Substitutions in a minibinder against archaeal 30S ribosomal protein S9

The surface covered by the binder on archaeal 30S ribosomal protein S9 centred on a patch of helical aromatic residues and valines. Around it lay a glycine-rich turn and loops bearing both acidic and basic side chains. The binder was a helical protein of 72 residues.

Target sequence: MASKKKGISTKGKKKEAKARATITAGKGVVRINSRSIETIPQEYIRQFIREPIDLCPHISQQVDIEVDAMGGGFVGQAVAARSAIAKALIEYAHDERLKKKFLAYDRLLLVDDPRRVEPKKPLGTKARKRKQLSKR

Starting binder sequence: GEREFRELIELAKESREGLFYLMAFIEDEFRKRLASLEETRRYLREAARVFPDDPFMQEFIADMRRAVAAAQ

The predicted pose of the binder on its target:
């Protein structure tokens, strides 16, 4: 019997909520805390988590993803899990084109702190109101 | 607080994840008792006004309104 390949592990975070995704070769099973995401009763949560999975079906159908989510509230955990899954798919595929596809779909998909990804402005809010961007 | 809510409204206009960040904020303010029941209702009314046709927000607001009603 061949040895099981070691999984790739990634993390997502939303303030108090944290998620760790482990991805291995498989047959398209995605679970959060040992339960399939397909059993999540809230449709908006289920569809949100599935977005990165549905964007790359040929990859996602050939892997299994286990997510450990903790902390925060239900919505916060969903945000963390979605990000962790997206990162895991990118690392497994080792494909910059997939990363660009994810970012074109949702600019903030891969970011743990969305305020760091705000569009640059010539004069930002507090510290950036002094024309930081124009000096480039 | 009110400043964070306004910032998250703007973030939610930019992306689906931003929309869920706003949802998580409202949930956390209610769950942690950082917002009163009336303040939570106000957040939900404003979110409904800004995102009137978003089915994700509509479902979230319905869930939250049930939770607020149960806590009265």
């Amino acid at each position: 019997m061949a040895s099981k390949k070691k999984g790739i592990s990634t993390k997502g975070k939303k303030k108090e909520a944290k998620a760790r995704a482990t991805i291995t070769a498989g047959k398209g099973v995605v679970r959060i805390n040992s339960r399939s995401i397909e059993t999540i009763p809230q449709e908006y949560i289920r569809q949100f988590i599935r977005e990165p999975i549905d964007l790359c079906p040929h990859i996602s159908q050939q892997v299994d993803i286990e997510v450990d989510a903790m902390g925060g509230g239900f919505v916060g955990q969903a945000v963390a899990a979605r990000s962790a899954i997206a990162k895991a798919l990118i690392e497994y595929a080792h494909d910059e084109r997939l990363k660009k596809k994810f970012l074109a779909y949702d600019r903030l998909l891969l970011v743990d702190d969305p305020r760091r990804v705000e569009p640059k402005k010539p004069l930002g809010t507090k510290a950036r109101k002094r024309k930081q961007l124009s000096k480039r | 607080g009110e400043r964070e809510f306004r910032e998250l409204i703007e973030l939610a206009k930019e992306s689906r994840e931003g929309l869920f960040y706003l949802m998580a904020f409202i949930e956390d303010e209610f769950r942690k008792r950082l917002a009163s029941l009336e303040e939570t209702r106000r957040y939900l009314r404003e979110a409904a006004r800004v995102f009137p046709d978003d089915p994700f927000m509509q479902e979230f607001i319905a869930d939250m309104r049930r939770a607020v009603a149960a806590a009265q």

All structures and binding outcomes described here were predicted by computation, and none was measured. Each design was made from, and compared with, the best sequence so far, termed the parent sequence.

In the first design, E4D, E17F and M23R seemed to diminish predicted affinity sharply, and no reliable binding mode emerged. Binder Glu17 had formed a salt bridge with target Arg82, and binder Met23 had rested against target Tyr44, while binder Glu4 had only grazed the target. Removing a charge pair and placing a new charge beside an aromatic ring may both have contributed.

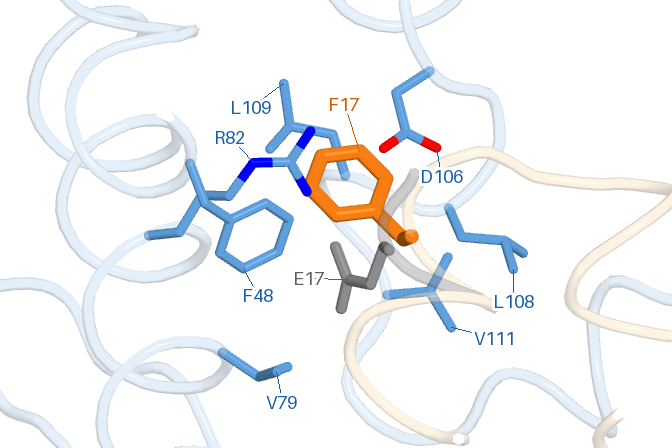
E17F is overlaid on the parent's pose near target Phe48, Arg82 and Asp106, with the old side chain gray, the new one orange and target residues blue. Dashes in these pictures mark polar contacts in a single prediction; the text counts only contacts that most of the models share.

The F20L and E27K variant was predicted to lose much of its affinity and could not be placed with confidence. Binder Phe20 had lain against target Tyr44 and Phe48, and binder Glu27 had hydrogen bonded to the backbone of target Phe74 and Val75. Those two residues begin a helix, where exposed amide groups suit a carboxylate, and a lysine side chain cannot accept such bonds.

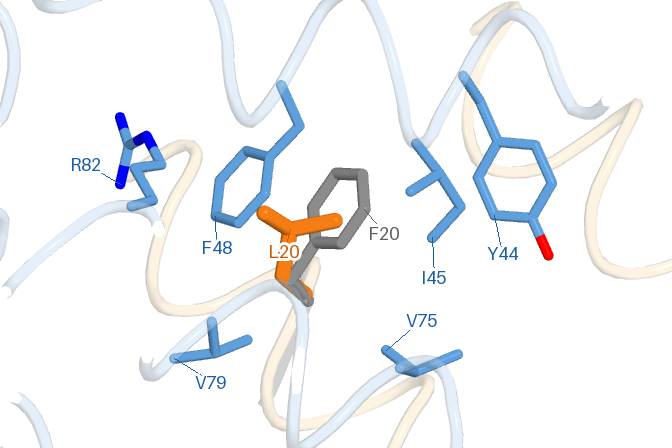
F20L is overlaid on the parent's pose beside target Tyr44, Ile45 and Phe48.

Following F20W, Y21F and F56V, the binder was expected to bind more weakly. Its Trp20 reached additional target residues, Ile45, Val75 and Val79, but its Phe21 lost target Val79 and its Val56 scarcely reached target Tyr44. The binder shifted, and despite some new contacts elsewhere, its Glu17 parted from target Arg82 and its Met23 from target Tyr44. Wider contact by the larger ring evidently did not offset the other changes.

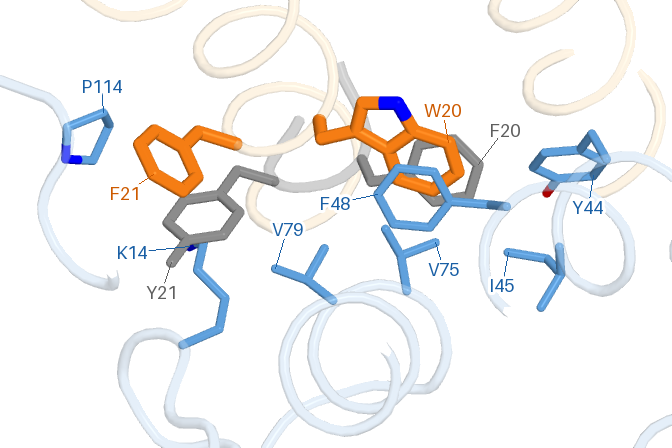
F20W and Y21F are shown with target Lys14, Tyr44, Phe48 and Pro114.

Per the model, Y21K, E27K and D28R probably lowered affinity a great deal, leaving no well-defined complex. Binder Tyr21 had touched target Lys14, Val79 and Pro114, and binder Asp28 had just reached target Gly73. Besides removing the carboxylate at binder position 27 again, the substitutions added three positive side chains to the second helix, which target Lys14 and Lys15 may have repelled.

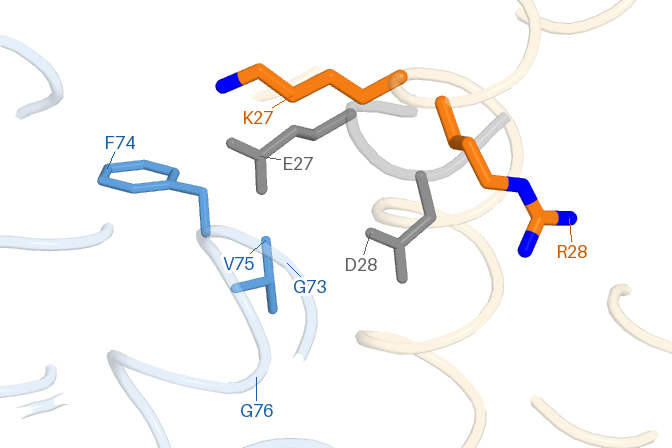
E27K and D28R are shown with target Gly73, Phe74, Val75 and Gly76.

Together, F20I, A24V and F56L appeared to reduce modelled affinity greatly. Binder Ile20 kept target Phe48 but lost Tyr44, binder Leu56 kept target Tyr44 but lost Gln47, and binder Val24 added target Lys14 and Lys15 to the existing Val75 contact. The binder's Glu17 salt bridge and Met23 packing also disappeared. The aliphatic replacements may have covered the aromatic patch less well, or valine may have crowded a site suited to alanine.

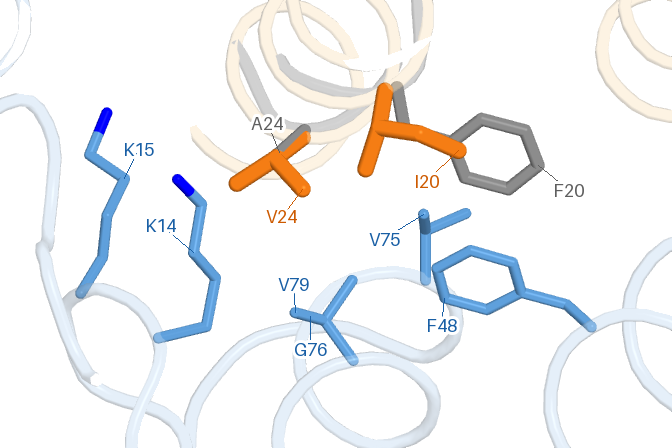
F20I and A24V are shown near target Lys14, Phe48 and Val75, with the parent overlaid on the new pose.

The E17Y and F20A variant was computed to lose affinity. Binder Tyr17 lay against target Asp106 and Leu108 but made neither the salt bridge to Arg82 nor the backbone hydrogen bond to Asp106. Binder Ala20 touched target Phe48 alone, presumably being too short to span the gap to Tyr44.

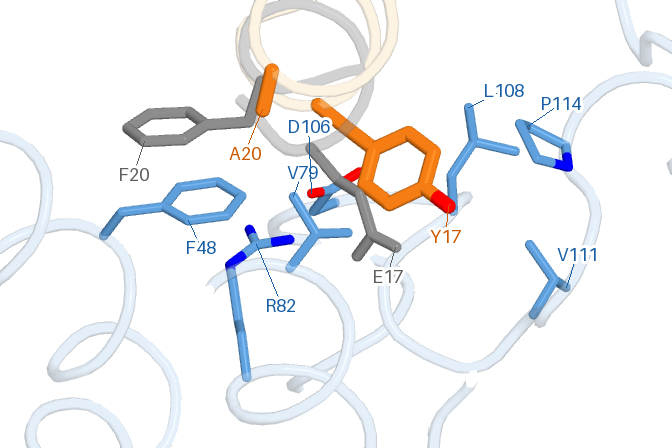
E17Y and F20A are shown with target Phe48, Arg82, Asp106 and Leu108.

After S15R and E17M, predicted binding was weaker. Binder Ser15, in the loop before the second helix, had hydrogen bonded to target Asp106, whereas arginine found no lasting partner despite its complementary charge. Binder Met17 made only nonpolar contacts, with target Phe48 and Leu108. The result suggested that this part of the site favored well-placed polar groups.

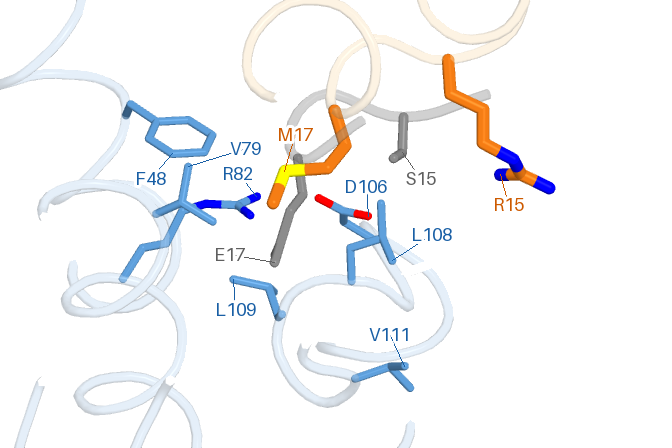
S15R and E17M are shown with target Phe48, Arg82, Asp106 and Leu108.

According to the model, L11Y, E27A and F60H probably lowered affinity severely, and the binder's position became uncertain. Binder Leu11 had contacted target Leu108, and binder Phe60, in the fourth helix, had contacted target Tyr44 and Val75. Histidine is a more polar partner for that patch, and alanine cannot replace the hydrogen bonds of binder Glu27, so several causes were plausible.

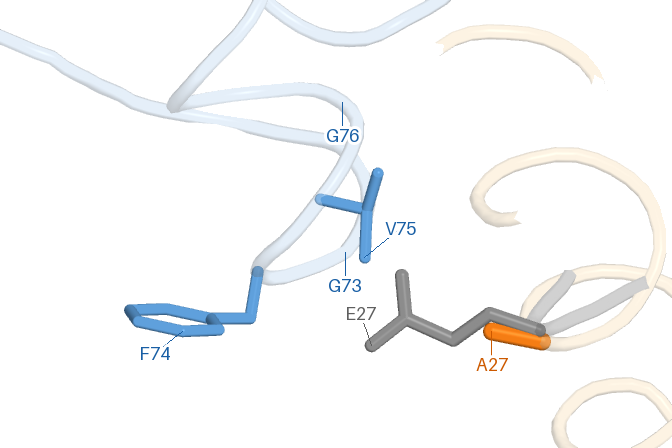
E27A is overlaid on the parent's pose beside target Gly73, Phe74 and Val75.

Y21N and R33G seemed to enhance predicted affinity. Binder Asn21 retained target Lys14 while giving up Val79 and Pro114, and binder Leu11 gained a contact with target Arg115. Binder position 33, in a loop, had no persistent target contact before or after. A small polar residue may have suited the neighboring lysine, or glycine may have relaxed the loop, but the contacts did not settle the matter. This design became the parent sequence.

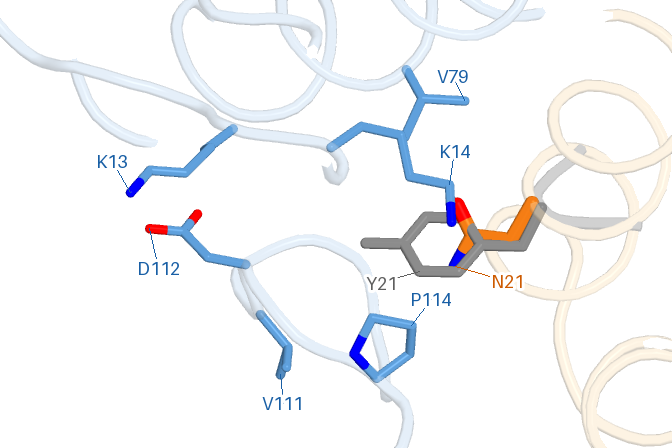
Y21N is shown with target Lys14, Val79 and Pro114.

The F25Y and F60L variant was expected to suffer a large loss of affinity, and it yielded no dependable pose. Binder Phe25 had only brushed target Lys15, whereas binder Phe60 had sat against target Tyr44 and Val75. Loss of the ring at position 60 was therefore the likelier cause, although neither substitution was tested alone.

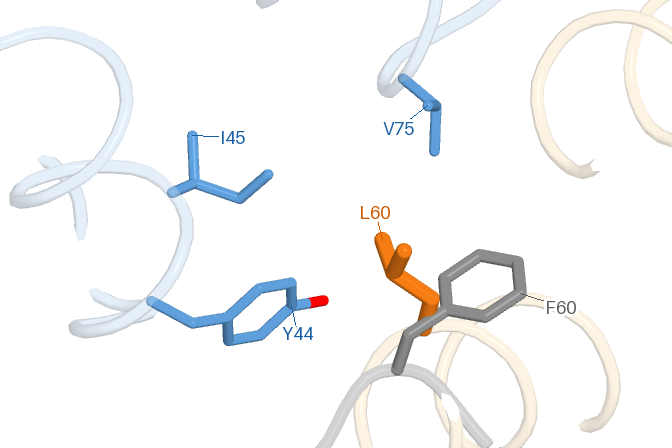
F60L is shown with target Tyr44, Ile45 and Val75.

Following E4W and F25E, the binder was modelled as binding far more weakly. In the parent sequence, Glu4 of the first helix now formed salt bridges with target Lys15 and Arg115. Tryptophan instead settled against target Val117 and Lys120, and the pose shifted. Binder Glu25 made its own salt bridge with target Lys15, which apparently did not compensate.

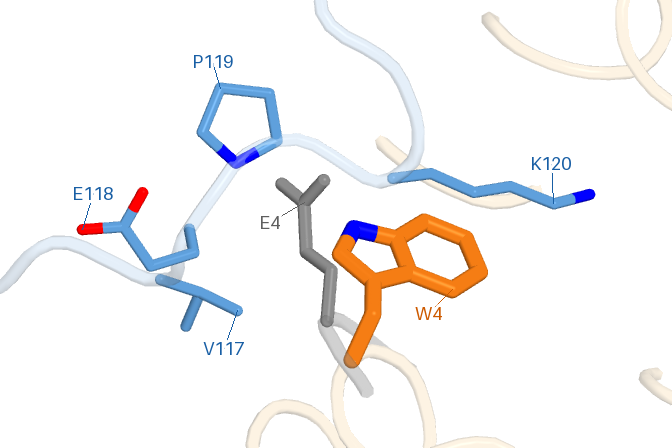
E4W is shown near target Val117 and Lys120, with the parent overlaid on the new pose.

Per the model, E17Q, F20L and R31V probably cut affinity steeply, with no trustworthy placement of the binder. Glutamine removed the charge that had paired with target Arg82, and leucine removed the ring adjoining target Tyr44 and Phe48. Valine was perhaps too short to follow binder Arg31 across target Gly72 and Gly73.

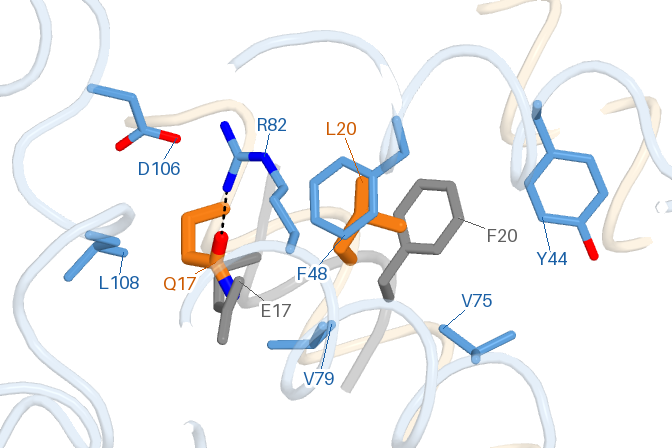
E17Q and F20L are shown with target Tyr44, Phe48, Arg82 and Asp106.

E14Q, R16L and E27V appeared to diminish computed affinity drastically, and the complex was left unresolved. Binder Glu14 had paired with target Arg107, and binder Arg16 had paired with target Glu51 while lying on Phe48. The neutral replacements could form neither salt bridge, and valine offered no side-chain acceptor for the backbone of target Phe74 and Val75.

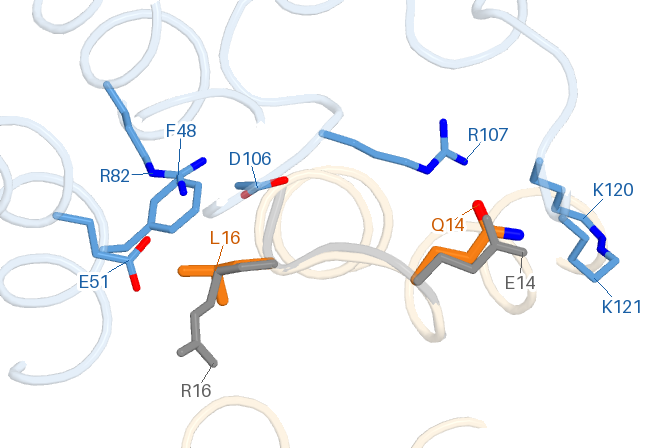
E14Q and R16L are overlaid on the parent's pose near target Phe48, Glu51 and Arg107.

The E17V and K32P variant was predicted to lose a great deal of affinity. Binder Val17 touched target Phe48, Asp106 and Leu108 but formed no polar bonds. Binder Pro32 lost the salt bridge to target Glu16, and the adjacent binder Arg31 left target Gly72 and Gly73, possibly because proline distorted the end of the second helix.

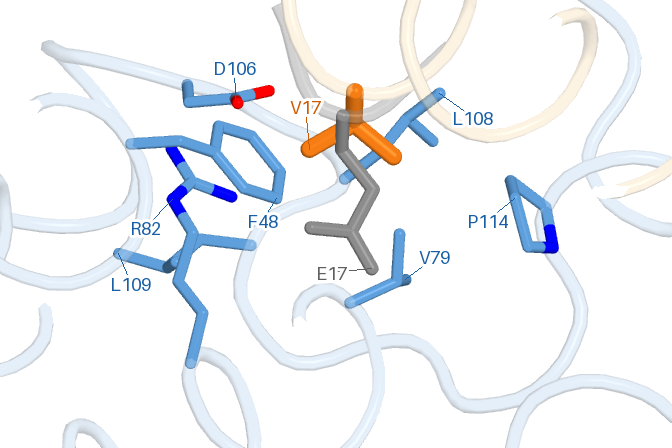
E17V is shown with target Phe48, Arg82, Asp106 and Leu108.

Following E17T, P55R and Q58R, the binder was predicted to bind more strongly. Its Thr17 hydrogen bonded to both Arg82 and Asp106 of the target, while keeping the backbone bond to Asp106 and the contact with Leu108. A hydroxyl can both donate and accept, so it plausibly served the two charged residues without the repulsion between glutamate and Asp106; the similarly shaped valine could not do this. Binder positions 55 and 58 made no sustained target contact in either sequence, but indirect effects through the fourth helix could not be excluded. All three substitutions were carried into the parent sequence.

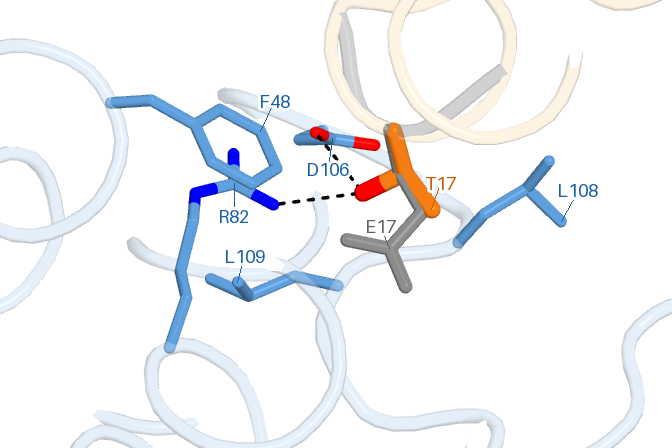
E17T is shown near target Arg82, Asp106 and Leu108, with the earlier binder overlaid on the new pose.

In the model, N21P, F56Y and F60V probably lowered affinity by a wide margin, and the binder adopted a different pose. Binder Asn21 had hydrogen bonded to target Lys14, and both phenylalanines had rested on target Tyr44. Now binder Pro21 met target Tyr44, binder Tyr56 moved to target Pro122, and binder Val60 had no stable partner. A proline within the helix and disrupted aromatic packing were both credible causes.

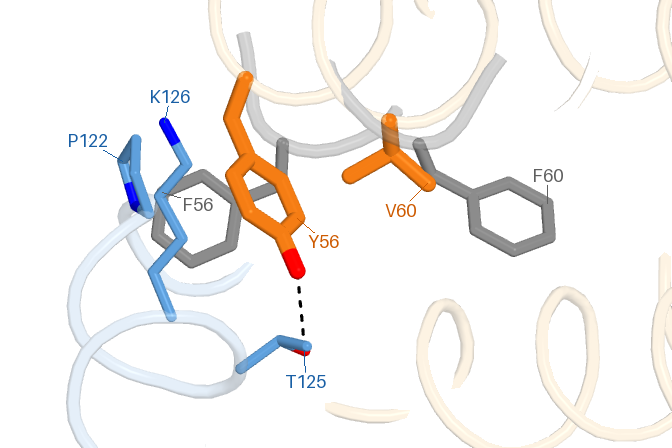
F56Y and F60V are shown near target Pro122, Thr125 and Lys126, with the parent overlaid on the new pose.

The best design overall combined Y21N and R33G with E17T, P55R and Q58R. It was predicted to bind far better than the starting sequence, and its interface was modelled with confidence.

Final binder sequence: GEREFRELIELAKESRTGLFNLMAFIEDEFRKGLASLEETRRYLREAARVFPDDRFMREFIADMRRAVAAAQ

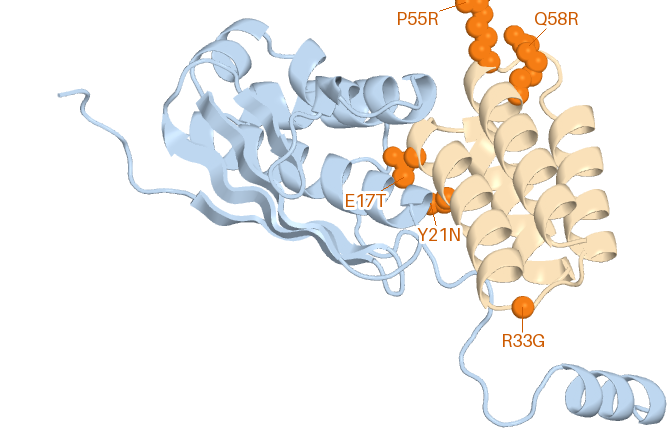
The final complex is shown with the target pale blue, the binder pale orange and side chains that differ from the start as orange spheres.

For this target, the predictions favored aromatic packing surrounded by well-matched polar groups. Phenylalanines at binder positions 20, 56 and 60 converged on target Tyr44, with Phe20 also reaching target Phe48, while binder Phe60 and the small Ala24 covered target Val75. Glutamate at binder position 27 engaged the backbone of target Phe74 and Val75. Short polar side chains were favored at binder positions 15, 17 and 21: serine for target Asp106, threonine between target Arg82 and Asp106, and asparagine for target Lys14. At the rim, binder Glu4, Glu14, Arg16 and Lys32 paired with target Lys15, Arg107, Glu51 and Glu16, respectively.

The predictions disfavored designs that replaced binder Glu27 or any of the three phenylalanines, put a hydrophobic residue at position 17, removed the rim charges or introduced proline into the second helix. Because every design changed several residues at once, these preferences remained inferences, best supported where the same position was varied repeatedly.